Student: The target is a GYD domain-containing protein from a Chloroflexota bacterium.

Target sequence: MSTRVALIVIGTFKQDWFGLAPVAQSDFVARVGKIADAAGLEPQTGYRLTATPGAFLEVWEGADRTAVDQAVRELQAMGYTRYIDARWLIGEREVGEPKVRASRSTNGPKVRRR

Starting binder: MEFEELFDAILEKNPDLPFFARMALYALQGGYLMDKEEHGISKEEEEEYEKNLLEMIENFKEKEKQ

Tutor: All the structures and outcomes here are computed predictions about the interface, not measurements.

Student: The first variant is M23Q, in the binder's second helix, where methionine lies against target F13, R48 and F56. What happens?

Tutor: Predicted affinity is much lower. Glutamine keeps F13 and F56 but loses R48, and the binder shifts, sliding its F19 toward target P43, Q44 and T45. A polar amide may replace methionine poorly beside aromatic rings, at least in this starting design.

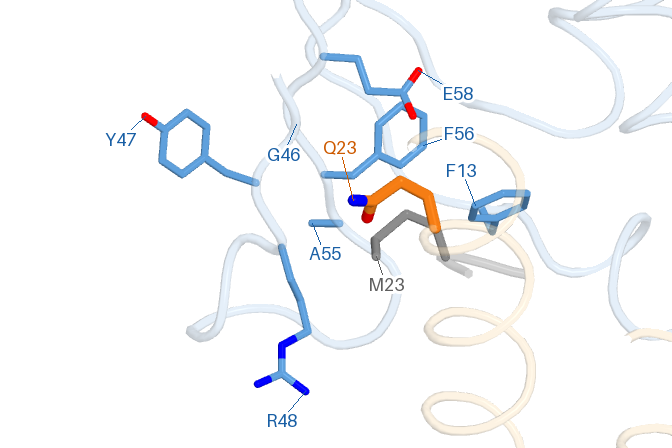
M23Q is shown near target F13, R48 and F56, with the old side chain gray, the new one orange and target residues blue. Here and below, any dashes link polar atoms that lie close in one sampled model; some don't hold up in repeat predictions, and the text doesn't count them.

Student: What about A21V, in the same helix? The alanine only grazes target V29.

Tutor: It is predicted to be harmless, but no help, and is not kept. Valine meets V29 more fully, while binder M23 loses target F13, so the changes may cancel.

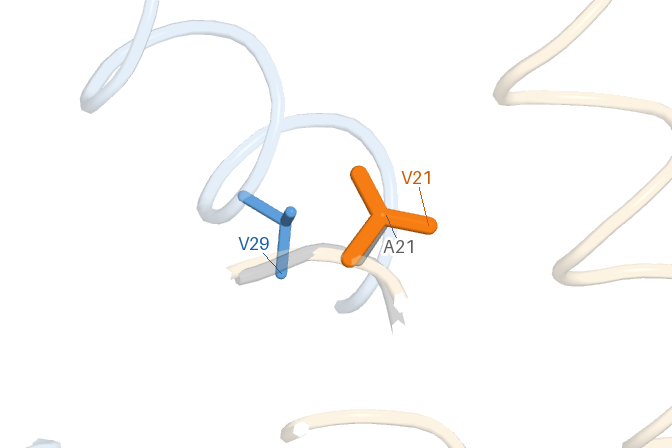
A21V is shown beside target V29.

Student: Binder A27 rests against target F13 and F18. How does A27G fare?

Tutor: It is far less likely to bind, by the model, and no reliable bound arrangement emerges. Glycine removes a methyl group from between aromatic rings and tends to destabilize helices. Either effect could be responsible.

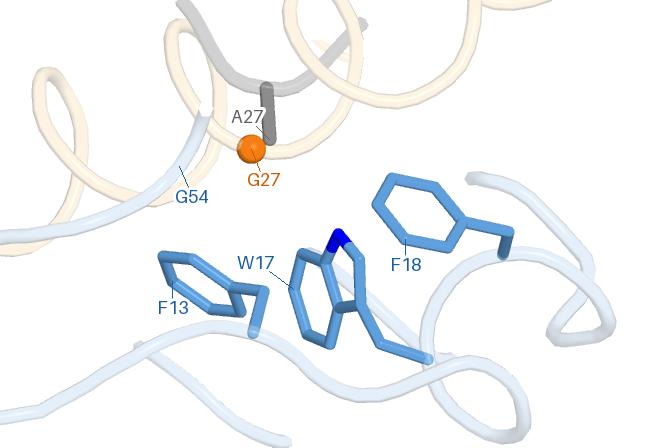
A27G is shown with target F13, W17 and F18.

Student: Next, M23Q comes with G31H and N59S. Binder M23 touches target F13, R48 and F56, G31 has no stable partner, and N59, in the third helix, meets target V23 and S26.

Tutor: Predicted affinity is higher, and this becomes the working design. H31 reaches target F18, Q23 contacts target F56, S59 only skims its neighbors, and the backbone of binder F20 gains a hydrogen bond to target E58. Histidine against an aromatic ring is a plausible benefit, but no mutation can take individual credit. Since M23Q alone is harmful in silico, its company evidently matters.

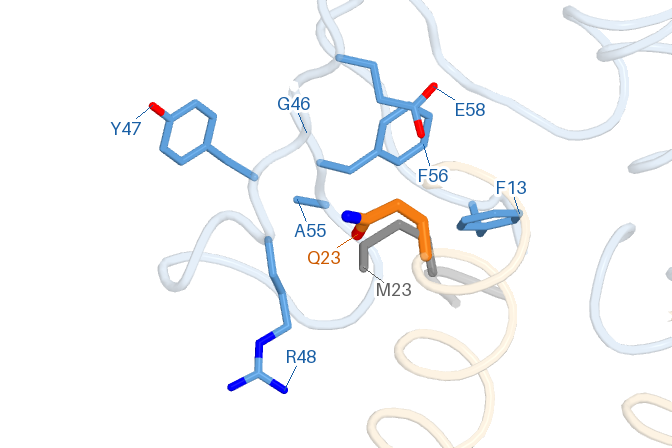
M23Q is shown with target F13, Y47, F56 and E58.

Student: Binder M56, in the third helix, touches target Q25 and makes a backbone hydrogen bond with S26. What does M56F do?

Tutor: It is expected to enhance affinity greatly, and it joins the working design. The phenylalanine lies along target Q25, S26 and V29, and binder F20 gains contact with target Y80. A broad, rigid ring probably covers this face of the target helix better than a flexible methionine, burying the nonpolar V29.

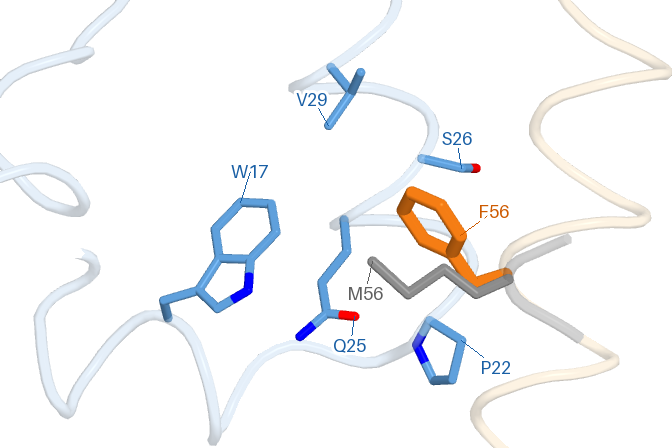
M56F is shown with target Q25, S26 and V29.

Student: And L28N, in the second helix? The leucine just brushes target F18.

Tutor: This variant outperforms the working design in silico and replaces it. N28 hydrogen-bonds to target W17 and Q25, and binder A24 gains contact with W17. The leucine apparently offered little, whereas a short amide can pair with the polar groups of tryptophan and glutamine.

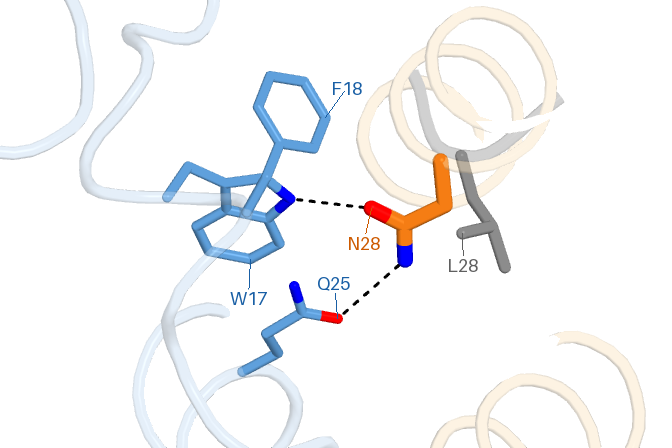
L28N is shown with target W17, F18 and Q25.

Student: Binder N52 sits against target P22 in the third helix's stretch of the interface. What follows from N52D?

Tutor: Predicted affinity is about the same, so N52 stays. Aspartate is similar in shape and keeps the contact, and proline has no charge for it to respond to.

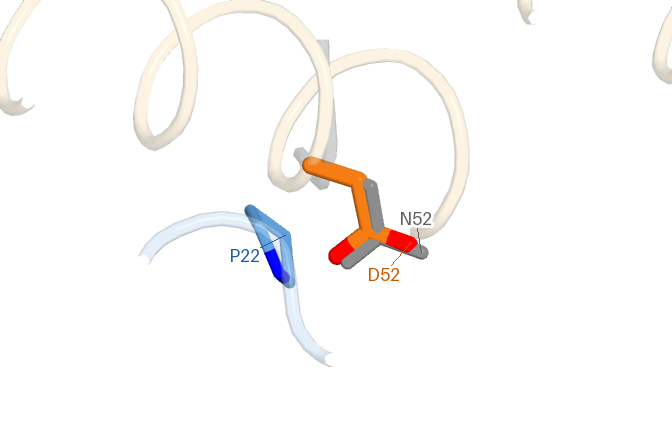
N52D is shown beside target P22.

Student: Now L33K, F60M and K63N together. Binder L33 has no lasting contact. F60 touches target V29 and A30, with a backbone hydrogen bond to S26, and K63 lies against target S26, D27 and A30.

Tutor: The set is predicted to be harmless, with no gain, and is set aside. K33 finds no partner, M60 meets S26 and V29, and N63 hydrogen-bonds to D27 and the S26 backbone. Methionine may preserve enough nonpolar cover, though opposing effects could be hidden.

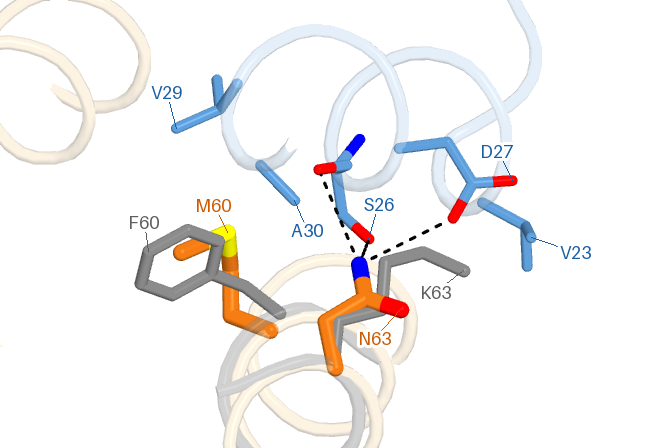
K63N and F60M are shown with target S26, D27, V29 and A30.

Student: Binder F19, in the second helix, lies along target P43, Q44, T45 and G46. What about F19S?

Tutor: Predicted affinity hardly moves, and the working design keeps F19. Serine gives up that strand contact but hydrogen-bonds to target E58, as does binder Q23, while binder F20 loses its bond there. The new polar contacts may offset what is lost.

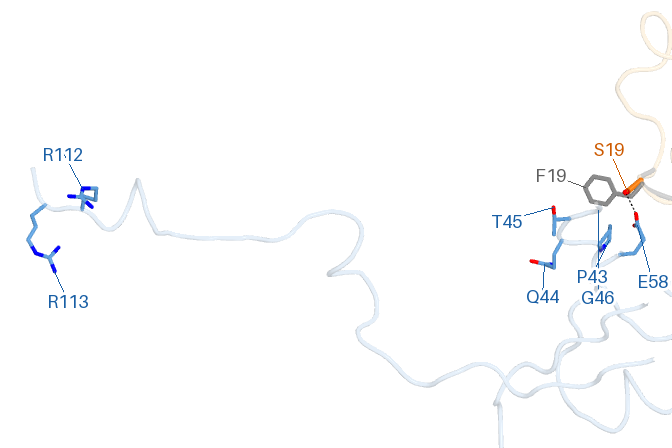
F19S is shown with target P43 through G46 and E58.

Student: Suppose F19S is combined with A21H and K63N. The old residues touch target P43 through G46, the edge of V29, and S26, D27 and A30, respectively.

Tutor: The combination is expected to reduce affinity and is dropped. S19 bonds to target E58, H21 presses on V29, and N63 bonds to S26 and D27. Binder F56 loses its backbone bond with S26. Suspicion falls on A21H, since the others appeared in neutral variants, but this one does not isolate it.

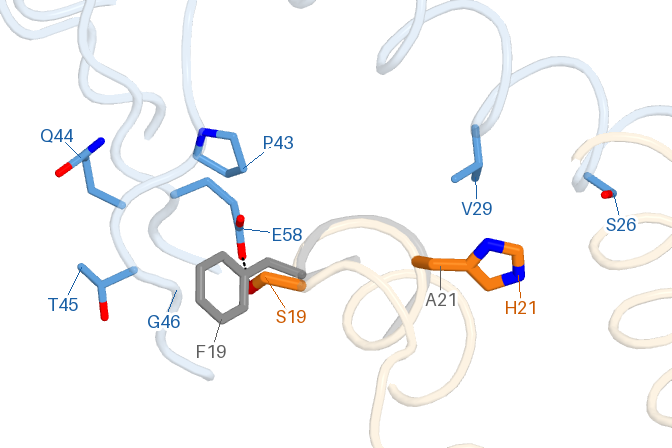
F19S and A21H are shown with target V29, P43 through G46 and E58.

Student: What if F19S comes with H39K and K61R? Binder F19 has its strand contacts, while H39, in a loop, and K61, in the third helix, have no regular partner.

Tutor: The variant is about as likely to bind as the working design, by the model, and is not adopted. S19 again pairs with target E58. Neither K39 nor R61 engages the target, which probably explains why they add nothing evident.

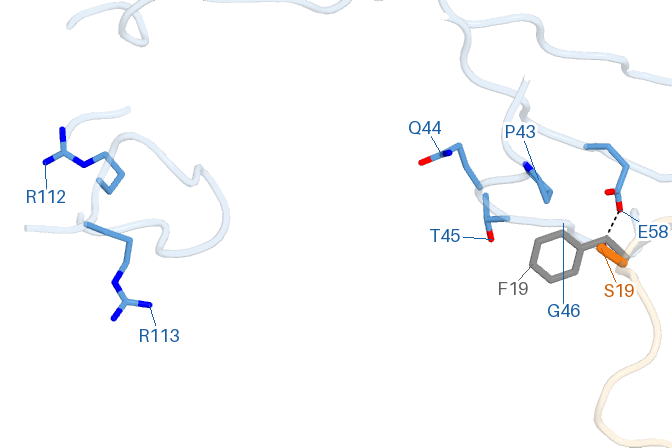
F19S is shown near target Q44, T45 and E58.

Student: And A21H alone, replacing the alanine that lightly touches target V29?

Tutor: It underperforms in silico, so A21 remains. Histidine contacts V29, but binder Q23 loses target F13 and its hydrogen bond to the Y47 backbone, and binder F56 loses its bond with S26. Valine was tolerated in the starting design, so the larger, more polar ring may nudge the helices out of place. That could also account for the earlier combination containing A21H.

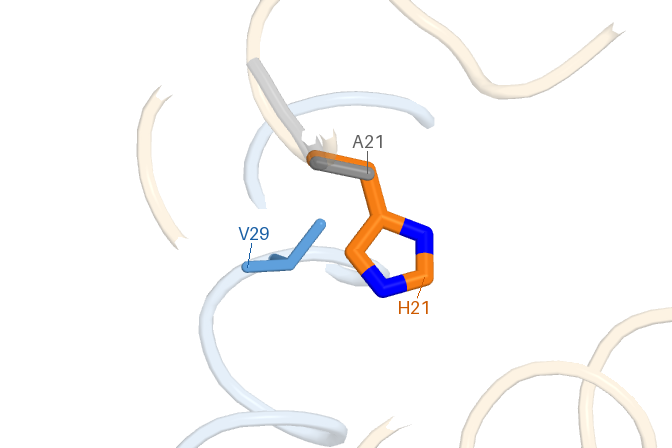
A21H is shown against target V29.

Student: Next are L33K, H39K and K63N. Of the old binder residues, only K63 has consistent contacts, with target S26, D27 and A30.

Tutor: Predicted affinity is essentially unchanged, and nothing carries forward. The new lysines stay unpaired, while N63 hydrogen-bonds to S26 and D27 and still touches A30. This polar patch seems to accept an amide about as readily as lysine.

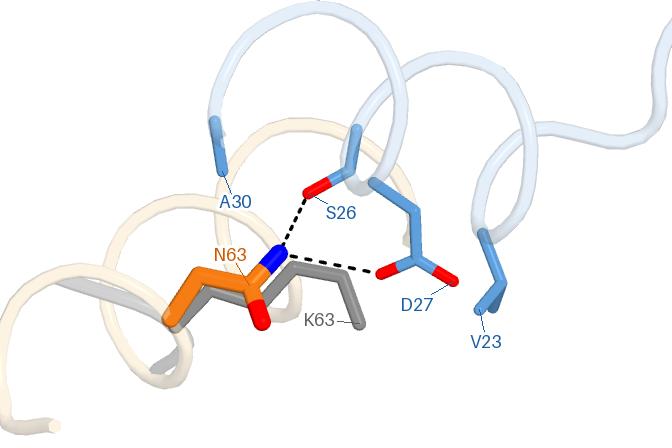
K63N is shown with target S26, D27 and A30.

Student: How about A27L, at the alanine touching target F13 and F18?

Tutor: It is predicted to be harmful and is not retained. Leucine keeps both contacts and adds target W17, so the contacts alone don't explain the loss. Taken with the glycine result, it suggests a snug site with room for a methyl group and little more.

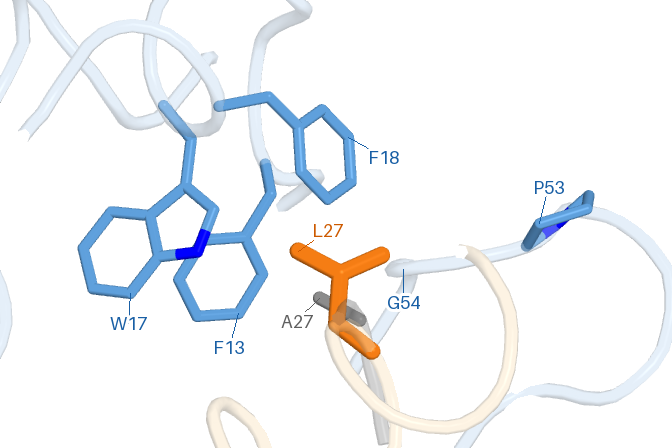
A27L is shown among target F13, W17 and F18.

Student: Then P15Y, L17K and A27H. Binder P15 and L17 are loop residues without steady partners, and A27 sits against target F13 and F18.

Tutor: Predicted affinity is far lower, so the working design stands. H27 keeps F13, loses F18 and reaches target G54, hydrogen-bonding to its backbone. Binder F56 and F60 lose their backbone bonds with target S26. Crowding at position 27 would fit the leucine result, but the loop mutations could also matter, even though neither touches the target.

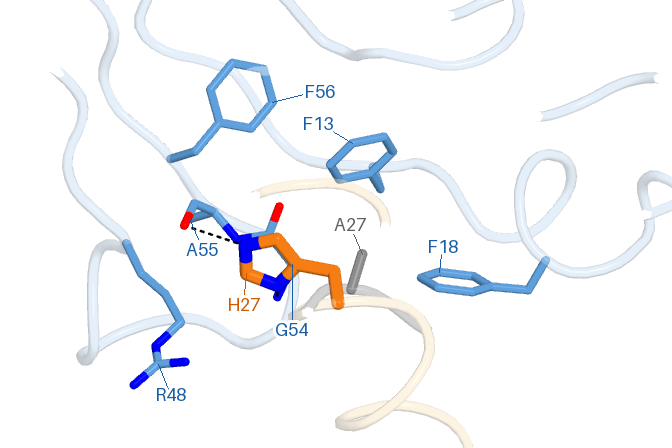
A27H is shown with target F13, F18 and G54.

Student: What of Q23Y, S59L and F60Y? Binder Q23 touches target F13 and F56 and bonds to the Y47 backbone. S59 meets target V23, and F60 covers V29 and A30, with a backbone bond to S26.

Tutor: Together they are predicted to be neutral and are not kept. Y23 preserves glutamine's contacts and also lies against Y47 and E58, while L59 keeps V23 and Y60 keeps V29 and A30. Binder F20 loses its hold on E58, so the tyrosine at 23 may gain at its neighbor's expense.

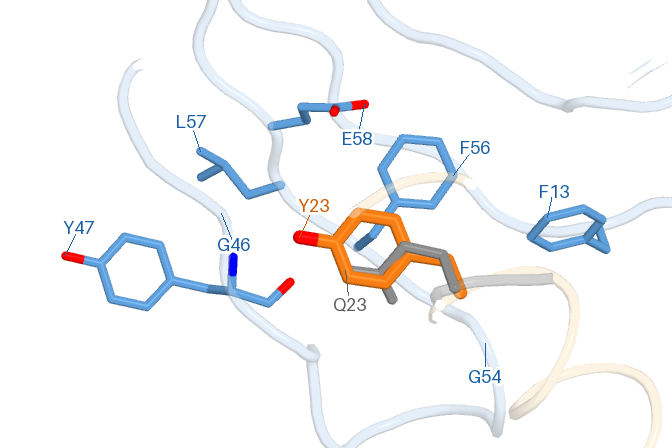
Q23Y is shown with target F13, Y47, F56 and E58.

Student: Binder G30, in the second helix, makes only glancing contact with target P53. Does G30A matter?

Tutor: It performs about the same in silico, and G30 stays. Alanine merely skims P53 and G54, probably burying too little of that loop to count.

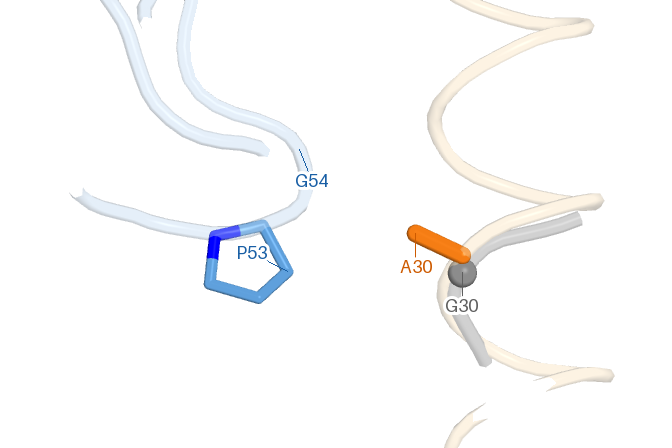
G30A is shown near target P53 and G54.

Student: And K63R, where the lysine lies against target S26, D27 and A30?

Tutor: It is expected to leave affinity much as it is, so K63 remains. Arginine forms a salt bridge with D27 and keeps A30, but loses S26. Near the binder's end, water may compete enough to make that charge pair worth little.

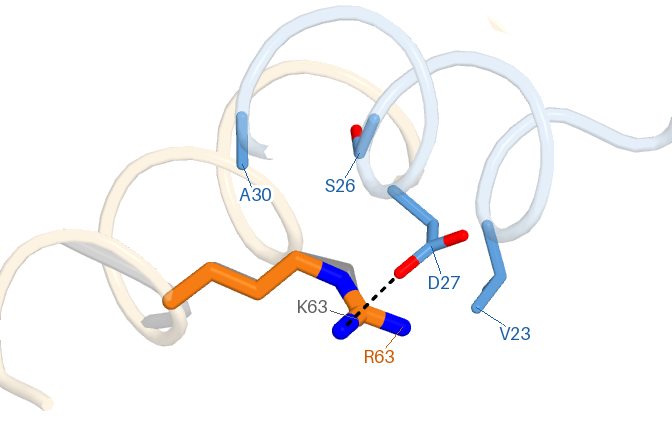
K63R is shown with target S26, D27 and A30.

Student: Which design comes out best overall?

Tutor: The one carrying M23Q, L28N, G31H, M56F and N59S. Its predicted affinity is far higher than the starting binder's, and its interface is modelled with confidence.

Final binder: MEFEELFDAILEKNPDLPFFARQALYANQGHYLMDKEEHGISKEEEEEYEKNLLEFIESFKEKEKQ

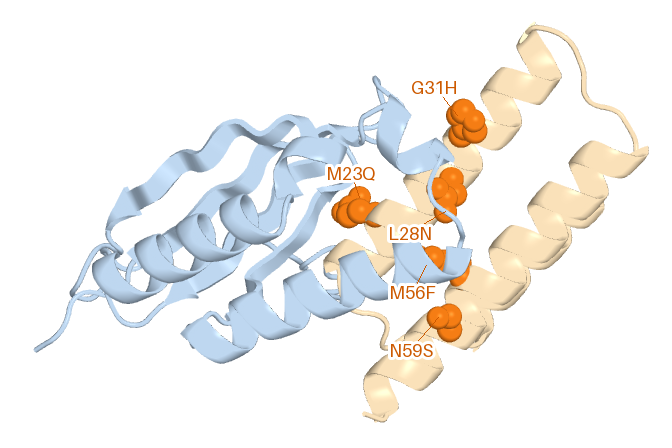
The whole final complex shows the target in pale blue, the binder in pale orange and the side chains that differ from the start as orange spheres.

Student: So what does this target want from a binder?

Tutor: The predictions favor two helices pairing nonpolar cover with well-placed hydrogen bonds. In the second helix, binder F20 sits among target F13, F28, V29, V32, F56, Y80 and I84. It looks like the anchor, although no variant tests it. Binder A24 and A27 fit against the aromatic patch of target F13, W17 and F18, and position 27 favors alanine. Position 28 favors an amide that can bond to target W17 and Q25. Binder H31 meets target F18, though its own contribution is unresolved.

In the third helix, an aromatic ring at binder position 56, across target Q25, S26 and V29, gives the largest predicted gain from a single mutation. Binder F60 extends that cover, and methionine or tyrosine there appears in neutral combinations. Binder positions 19, 52 and 63 tolerate the polar replacements tried.

The predictions argue against glycine or bulk at binder position 27, histidine at 21, and glutamine at 23 without accompanying changes. They also show no gain from added charges away from the interface, and an extra contact or salt bridge does not by itself raise predicted affinity.